# Editing an antibody against a cyanobacterial PRC-barrel protein

The target is a PRC-barrel domain-containing protein from Cyanophyceae: MFNIGDYVLNQQNGYLGKVIGYGHQLIDNVYTTTLQVLVAENENSQKRELVIEDIISAWTLNVAN

The starting antibody Fv, with heavy (HC) and light (LC) chains each numbered sequentially: VH: QVQLVQSGAEVKKPGSSVKVSCKASGGSSNDYVDSWVRQAPGQGLEYLGWIVAGADYAKYNEKFKGRVTITADKSTSTAYMELSSLRSEDTAVYYCARSWAQITPDNDSIKYWGQGTMVTVSS VL: DVVMTQSPLSLPVTLGQPASISCRSSQSLLLSYDITYLYWFQQRPGQSPRRLIYKASNLDSGVPDRFSGSGSGTDFTLKISRVEAEDVGVYYCMQNRKFPHTFGQGTKLEIK

Predicted structure:
Amino acid sequence: MFNIGDYVLNQQNGYLGKVIGYGHQLIDNVYTTTLQVLVAENENSQKRELVIEDIISAWTLNVAN
Amino acid sequence: QVQLVQSGAEVKKPGSSVKVSCKASGGSSNDYVDSWVRQAPGQGLEYLGWIVAGADYAKYNEKFKGRVTITADKSTSTAYMELSSLRSEDTAVYYCARSWAQITPDNDSIKYWGQGTMVTVSS
Amino acid sequence: DVVMTQSPLSLPVTLGQPASISCRSSQSLLLSYDITYLYWFQQRPGQSPRRLIYKASNLDSGVPDRFSGSGSGTDFTLKISRVEAEDVGVYYCMQNRKFPHTFGQGTKLEIK
């Protein structure tokens, strides 16, 4: 499905990022498999990385170019 | 810092199509998301869809049943929204808005807005 | 679609007094890492919308600190500690957790 390091796009909101793992979350009372995606890029401010987690079906592969 | 300038007002007949442009200036080379939102006279805001220009990936609100097409020309930093099979209820101001696709705690969705484009559909 | 419900829809306020606008979502907007996908916009008469608050509680740069946002899950509030004449306009909440993004109906703030 997805590999660690894959570049992906969230079909809900257009966020781009790199897969760092899989997770599970209780979403609307359903325990659902998720994808953990690193989306933060700004090195100028806090140097904090932002991780977004959403259900697998929300993500699609983003072919670079 | 980013300025979005939209094309001018349009008057259209029912059944025709309209294509609104949105040109950005003063931005960065990061990947961005261009969103399209409309507002009928005296009404609230309604989301049409978005495009991630770098990925050439667009998504459309199903309410419009395939009548909306959103495209982008990254070389000119210009996005386009085309609405076909126009009806009188499509009369609205159409806004483009831009955000970065790779967000940070300081910068997030739908930050920069164009001035709006009035589209009037009348017979 | 996630339904966003604002109240009140009309909000007359005496100049200098506080104002409070409620927004409720039909689904939780909270996701991992305490990220809440809720935004507030102001639209002054004849102008484009302007983002005030992102991620429920974060004040945009250039927005006066008399504005604040709070809430999580499904219940959110925008507050203005002291209403000024320039605050006249319509206020919208919006979510981007689920496509399509949806807005509340708007709350028209007027000076009475």

All structures and changes in binding here are computed predictions, not measurements.

## Trial 1: HC W50Q and HC K59F

Q: Is predicted binding lower or higher after HC W50Q and K59F?

A: Much lower. HC Trp50 lies across the target's Gln11 to Gly14 turn, and HC Lys59 hydrogen-bonds to that turn's backbone. The variant cannot be placed reliably, but losing both the broad ring and the hydrogen-bond donor is a plausible cause. The starting design remains the template, our running best, and changes only when beaten.

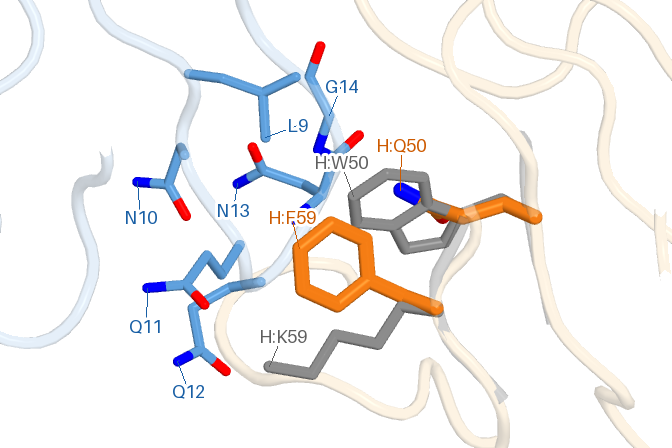
HC W50Q and K59F laid onto the template's pose beside target Leu9 to Gly14, with old side chains gray, new ones orange and target residues blue. Here and below, any dashes link polar atoms that lie close in one sampled model; some don't hold up in repeat predictions, and the text doesn't count them.

## Trial 2: HC Y57W and LC K98T

Q: How does HC Y57W with LC K98T stack up against the template?

A: Behind it in predicted binding. HC Tyr57 rests against target Leu9 and hydrogen-bonds to target Gln11, while LC Lys98 only grazes target Gln12. Tryptophan may be too bulky here, though the new geometry is uncertain.

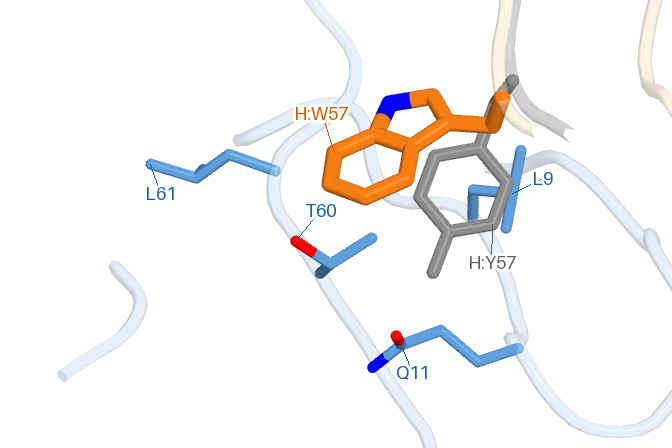
HC Y57W beside target Leu9, Gln11, Thr60 and Leu61.

## Trial 3: HC T104Q and HC S109R

Q: If we introduce HC T104Q and S109R, should we expect improvement?

A: No, expect a decline. HC Gln104 trades threonine's contact with target Asn42 for a hydrogen bond to target Glu41. HC Arg109 bonds to the backbone of target Asn13 and Gly14 and presses on target Tyr15, which serine only brushes. However, LC Tyr39 and Ser32 lose hydrogen bonds to target Tyr15 and Glu53, so the longer side chains may unsettle the surrounding fit.

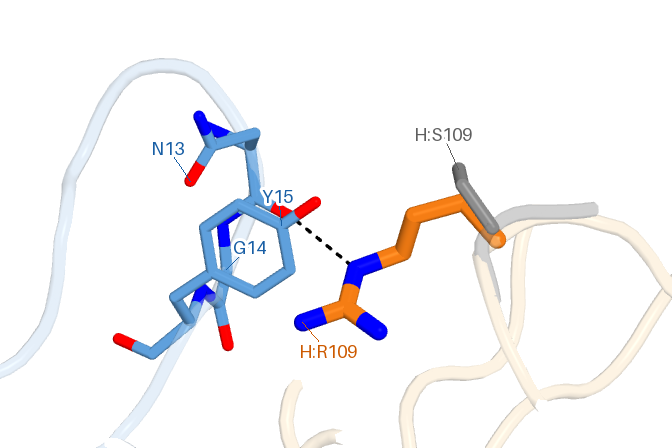
HC S109R beside target Asn13, Gly14 and Tyr15.

## Trial 4: HC Y57W and LC I35V

Q: What is the binding consequence of HC Y57W with LC I35V?

A: Reduced predicted binding. Tryptophan again replaces the tyrosine against target Leu9 and Gln11, and valine shortens a hydrophobic side chain touching target Leu50. With no dependable structure, either could be responsible.

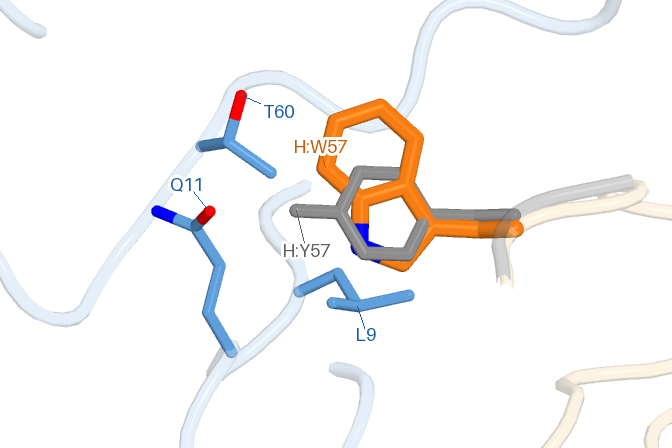
HC Y57W beside target Leu9, Gln11 and Thr60.

## Trial 5: HC A101H and LC N96I

Q: Is predicted binding lower or higher after HC A101H and LC N96I?

A: Lower. HC Ala101 pairs backbone to backbone with target Leu16, and LC Asn96 hydrogen-bonds to target Asn13 and Tyr15. The new arrangement is unresolved, but histidine may crowd the pairing, and isoleucine's side chain cannot hydrogen-bond.

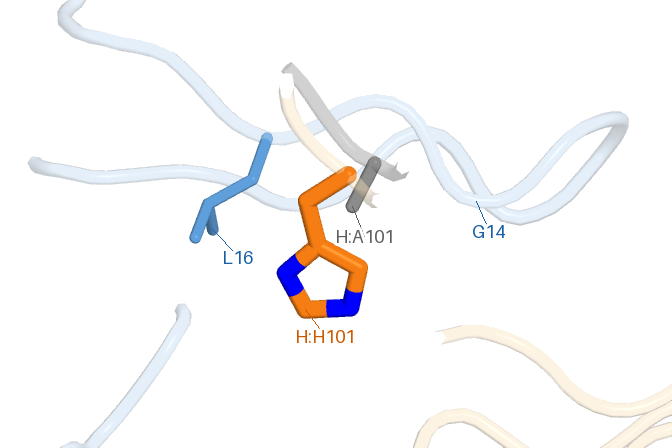
HC A101H beside target Gly14 and Leu16.

## Trial 6: HC Q102N and LC Y37E

Q: How does HC Q102N with LC Y37E compare with the template?

A: Roughly level in predicted binding. Either amide at HC 102 skims target Leu16, Val39 and Glu41. LC Glu37 turns a faint contact with target Tyr15 into a hydrogen bond, but LC Ser32 loses its bond to target Glu53, perhaps cancelling the gain.

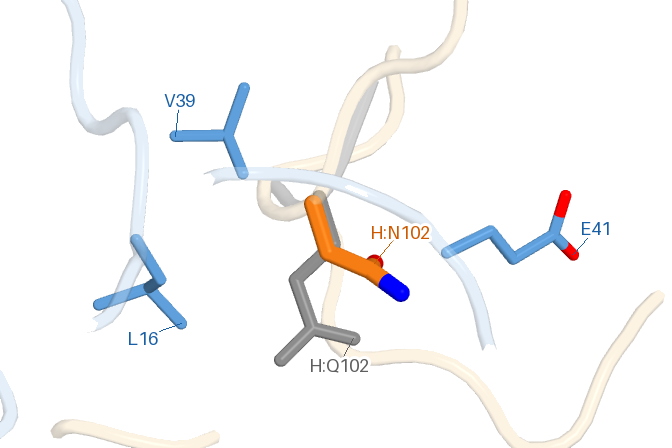
HC Q102N beside target Leu16, Val39 and Glu41.

## Trial 7: HC D108A

Q: Should we expect HC D108A to improve the binder?

A: No, expect a decline. HC Asp108 hydrogen-bonds to target Tyr15, which alanine's methyl group cannot do. Although the variant's placement is uncertain, this lone edit suggests that the bond matters.

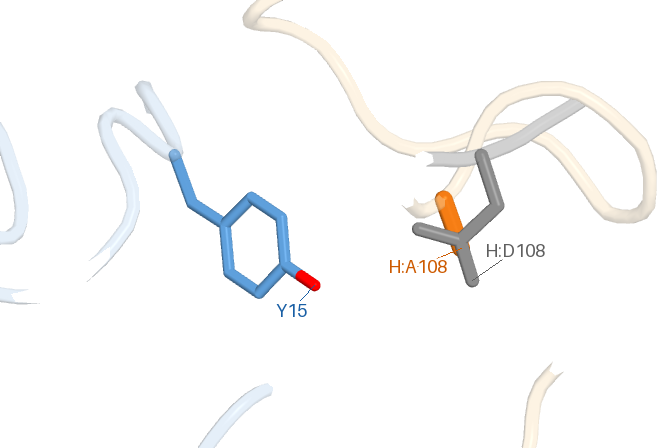
HC D108A beside target Tyr15.

## Trial 8: HC T104V and LC Y33I

Q: What do HC T104V and LC Y33I mean for binding?

A: A predicted reduction. HC Thr104 touches target Asn42, and LC Tyr33 covers target Val51. Losing threonine's hydroxyl or tyrosine's flat ring could hurt, but no trustworthy structure distinguishes them.

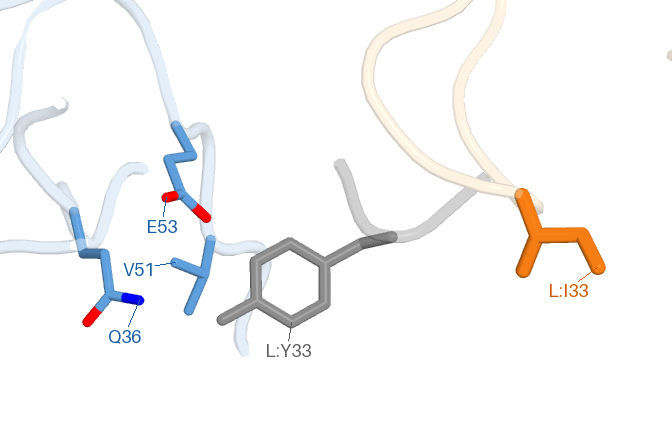
LC Y33I laid onto the template's pose beside target Gln36, Val51 and Glu53.

## Trial 9: HC A101M

Q: Is predicted binding lower or higher after HC A101M?

A: Neither; essentially the same. Methionine keeps alanine's backbone bond and packing with target Leu16. Some neighbouring contacts slip while HC Thr104 reaches target Glu41, suggesting that the interface adjusts around a flexible side chain.

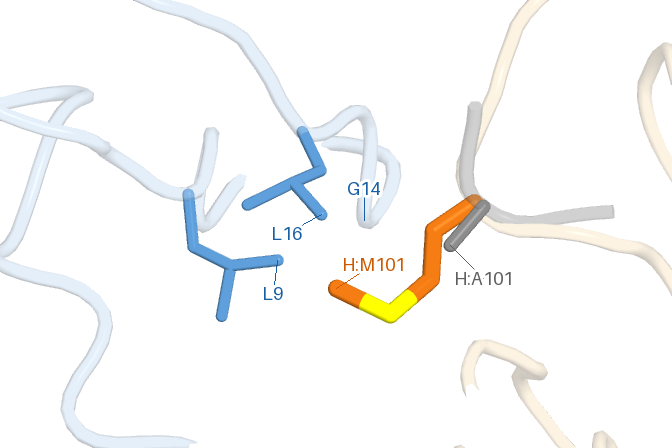
HC A101M beside target Leu9, Gly14 and Leu16.

## Trial 10: HC A55Y and LC Q27N

Q: How does HC A55Y with LC Q27N stack up?

A: Roughly level in predicted binding. Both positions contribute little contact beforehand. HC Tyr55 now reaches target Leu16, Asn62 and Ala64, and LC Asn27 hydrogen-bonds to target Asp28. LC Ser32 lets go of target Glu53, which may offset these additions.

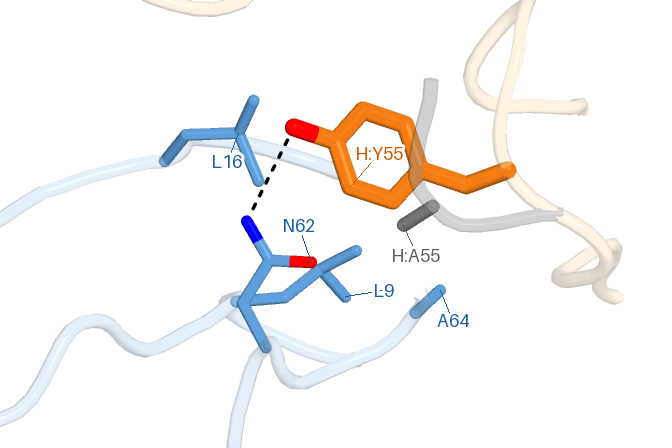
HC A55Y beside target Leu9, Leu16, Asn62 and Ala64.

## Trial 11: HC N30S

Q: If we introduce HC N30S, should the binder improve?

A: No, expect no meaningful change. Neither asparagine nor serine holds a lasting contact with the target, so probably little is at stake.

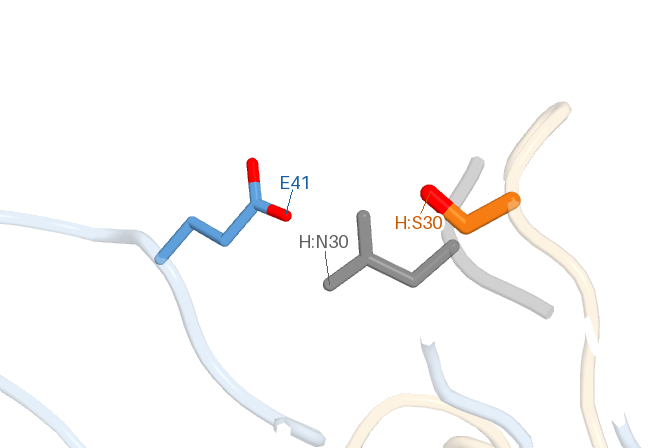
HC N30S with target Glu41.

## Trial 12: HC A101F

Q: How would you summarise the effect of HC A101F?

A: Greatly reduced predicted binding, with no reliable placement. Since methionine is tolerated here, the likely difficulty is a rigid ring that cannot bend away from the backbone pairing with target Leu16.

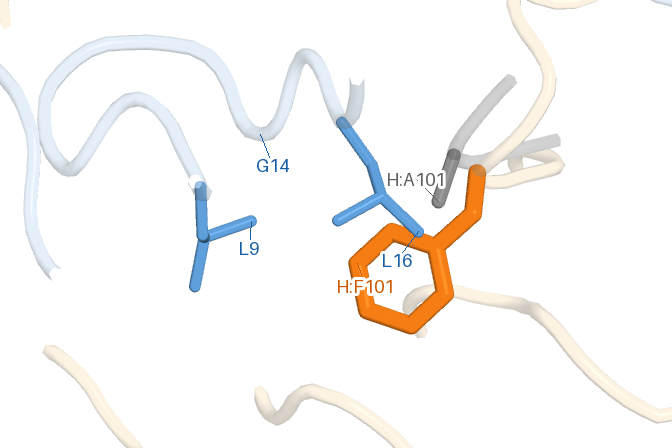
HC A101F beside target Leu9, Gly14 and Leu16.

## Trial 13: HC Y57T and HC I103P

Q: Is predicted binding lower or higher after HC Y57T and I103P?

A: Higher, and both edits enter the template. HC Thr57 keeps the contact with target Leu9 but gives up target Gln11. HC Pro103 stays on target Tyr15 and exchanges target Leu50 for Val39, while LC Lys98 gains a salt bridge to target Asp28. Proline may steady the HC CDR3 loop, but neither edit is tested alone.

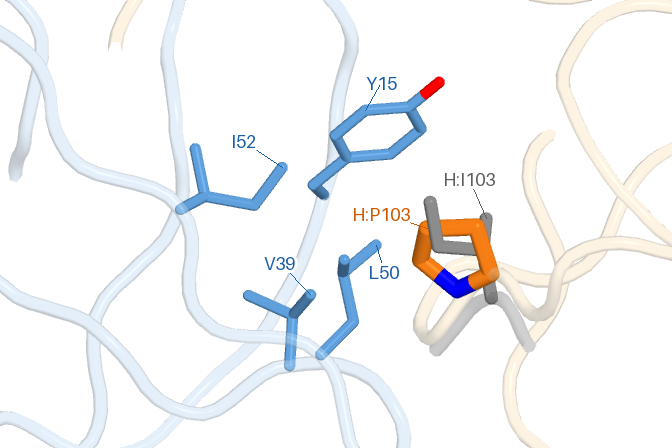
HC I103P beside target Tyr15, Val39, Leu50 and Ile52.

## Trial 14: HC G54V

Q: How does HC G54V stack up against the updated template?

A: Ahead in predicted binding, so it is kept. Glycine makes no stable contact, and valine only brushes target Leu16 and Ala64. Such light contacts do not explain the gain; valine may restrict the loop's motion.

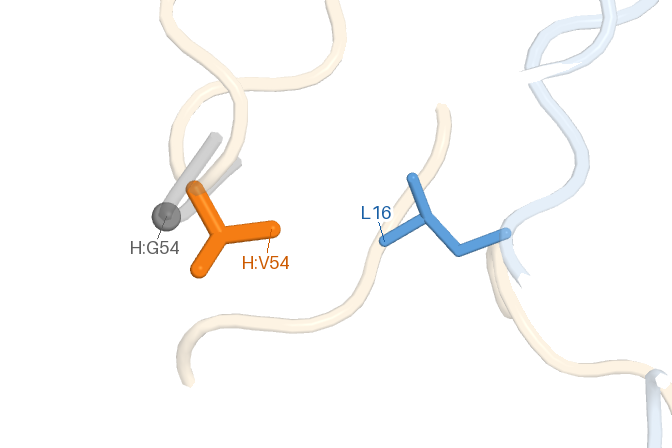
HC G54V beside target Leu16.

## Trial 15: HC S109G and LC S32T

Q: Should we expect improvement from HC S109G with LC S32T?

A: Yes, improvement is expected, and both carry forward. HC Gly109 loses the backbone hydrogen bond that serine makes to target Tyr15 in this template. LC Thr32, like serine, touches target Gln25 and Glu53, but now bonds to the latter's backbone. LC Tyr33 also gains a bond to target Glu53, and HC Trp50 one to the backbone of target Gln12. The pair may help its neighbours settle.

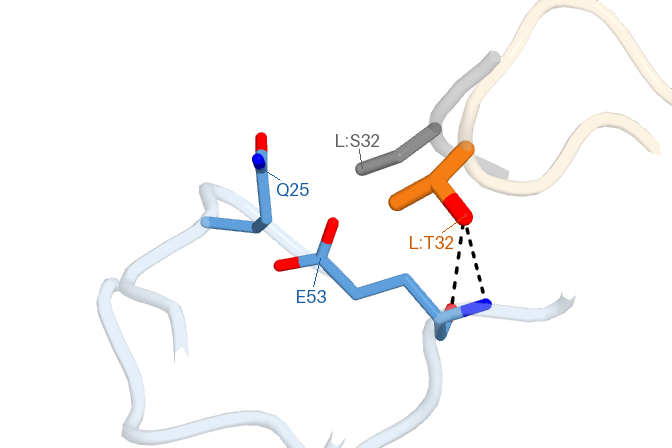
LC S32T beside target Gln25 and Glu53.

## Trial 16: HC V33N and HC A101M

Q: What is the binding consequence of HC V33N with A101M?

A: Greatly reduced predicted binding. Valine's packing on target Gly14 fades with asparagine. HC Met101 still touches target Leu16 but lacks the backbone bond, and HC Asp31 and Val52 lose that leucine too. Methionine's earlier neutrality casts suspicion on V33N, though the changed template or the combination could matter.

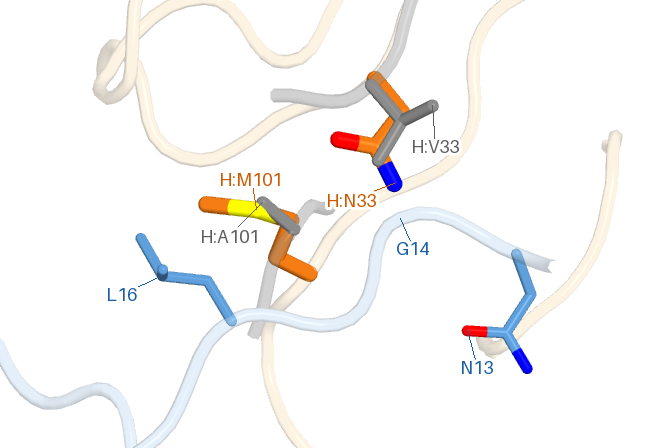
HC A101M and V33N beside target Asn13, Gly14 and Leu16.

## Trial 17: HC T57W and LC R97N

Q: Is predicted binding lower or higher after HC T57W and LC R97N?

A: Much lower. HC Thr57 sits against target Leu9, and LC Arg97 forms a salt bridge with target Asp28. The variant's contacts are unclear, but added bulk and lost charge could both contribute.

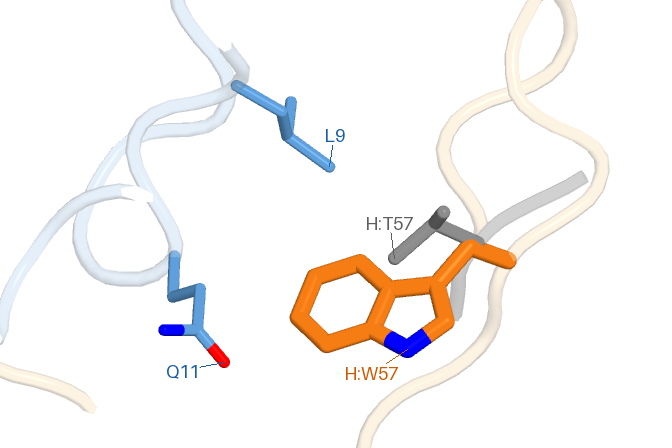
HC T57W beside target Leu9 and Gln11.

## Trial 18: LC L31N

Q: How does LC L31N compare with the template?

A: Behind it in predicted binding. Leucine nestles against target Ile27 and Asp54, whereas asparagine only skims target Ile52 and Glu53. LC Thr32 loses its backbone bond to the target, and a new salt bridge from LC Arg97 to target Asp54 apparently cannot compensate.

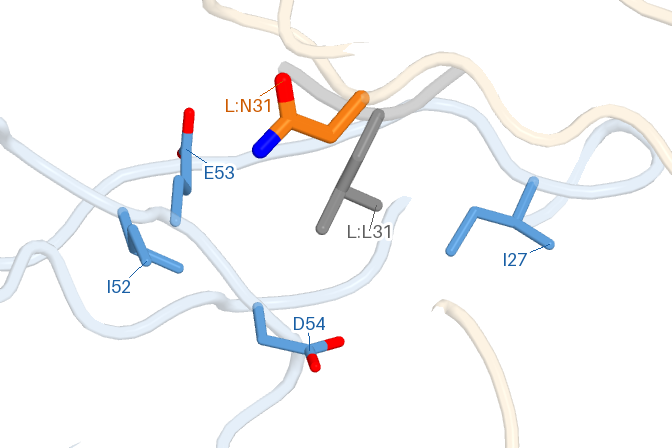
LC L31N beside target Ile27, Ile52, Glu53 and Asp54.

## What this target wants from a binder

The best design carries HC G54V, Y57T, I103P and S109G with LC S32T, and is predicted to bind far better than the start: VH: QVQLVQSGAEVKKPGSSVKVSCKASGGSSNDYVDSWVRQAPGQGLEYLGWIVAVADTAKYNEKFKGRVTITADKSTSTAYMELSSLRSEDTAVYYCARSWAQPTPDNDGIKYWGQGTMVTVSS VL: DVVMTQSPLSLPVTLGQPASISCRSSQSLLLTYDITYLYWFQQRPGQSPRRLIYKASNLDSGVPDRFSGSGSGTDFTLKISRVEAEDVGVYYCMQNRKFPHTFGQGTKLEIK

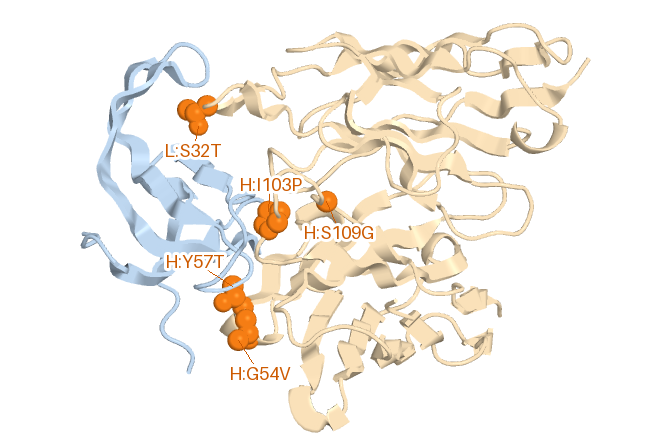
The final complex, with the target pale blue, the binder pale orange and the changed side chains as orange spheres.

The predictions favor a close fit around target Gln11 to Leu16. That means a broad aromatic at HC 50, a hydrogen-bond donor at HC 59, compact hydrophobics at HC 33 and 52, and alanine at HC 101 for the backbone pairing. Target Tyr15 takes polar partners, HC Asp108 and LC Asn96, with HC Pro103 against it. Valine is favored over glycine at HC 54, while support for HC Thr57, Pro103 and Gly109 and LC Thr32 comes from paired edits.

Around target Glu53, the models favor hydrophobic LC Leu31 and hydroxyl-bearing LC Thr32 and Tyr33, with positive LC Arg97 and Lys98 facing target Asp28.

They disfavor rings at HC 101, removing the carboxylate at HC 108 and asparagine at LC 31. Less certainly, they disfavor tryptophan at HC 57 and asparagine at HC 33. Extra contacts alone do not ensure better predicted binding.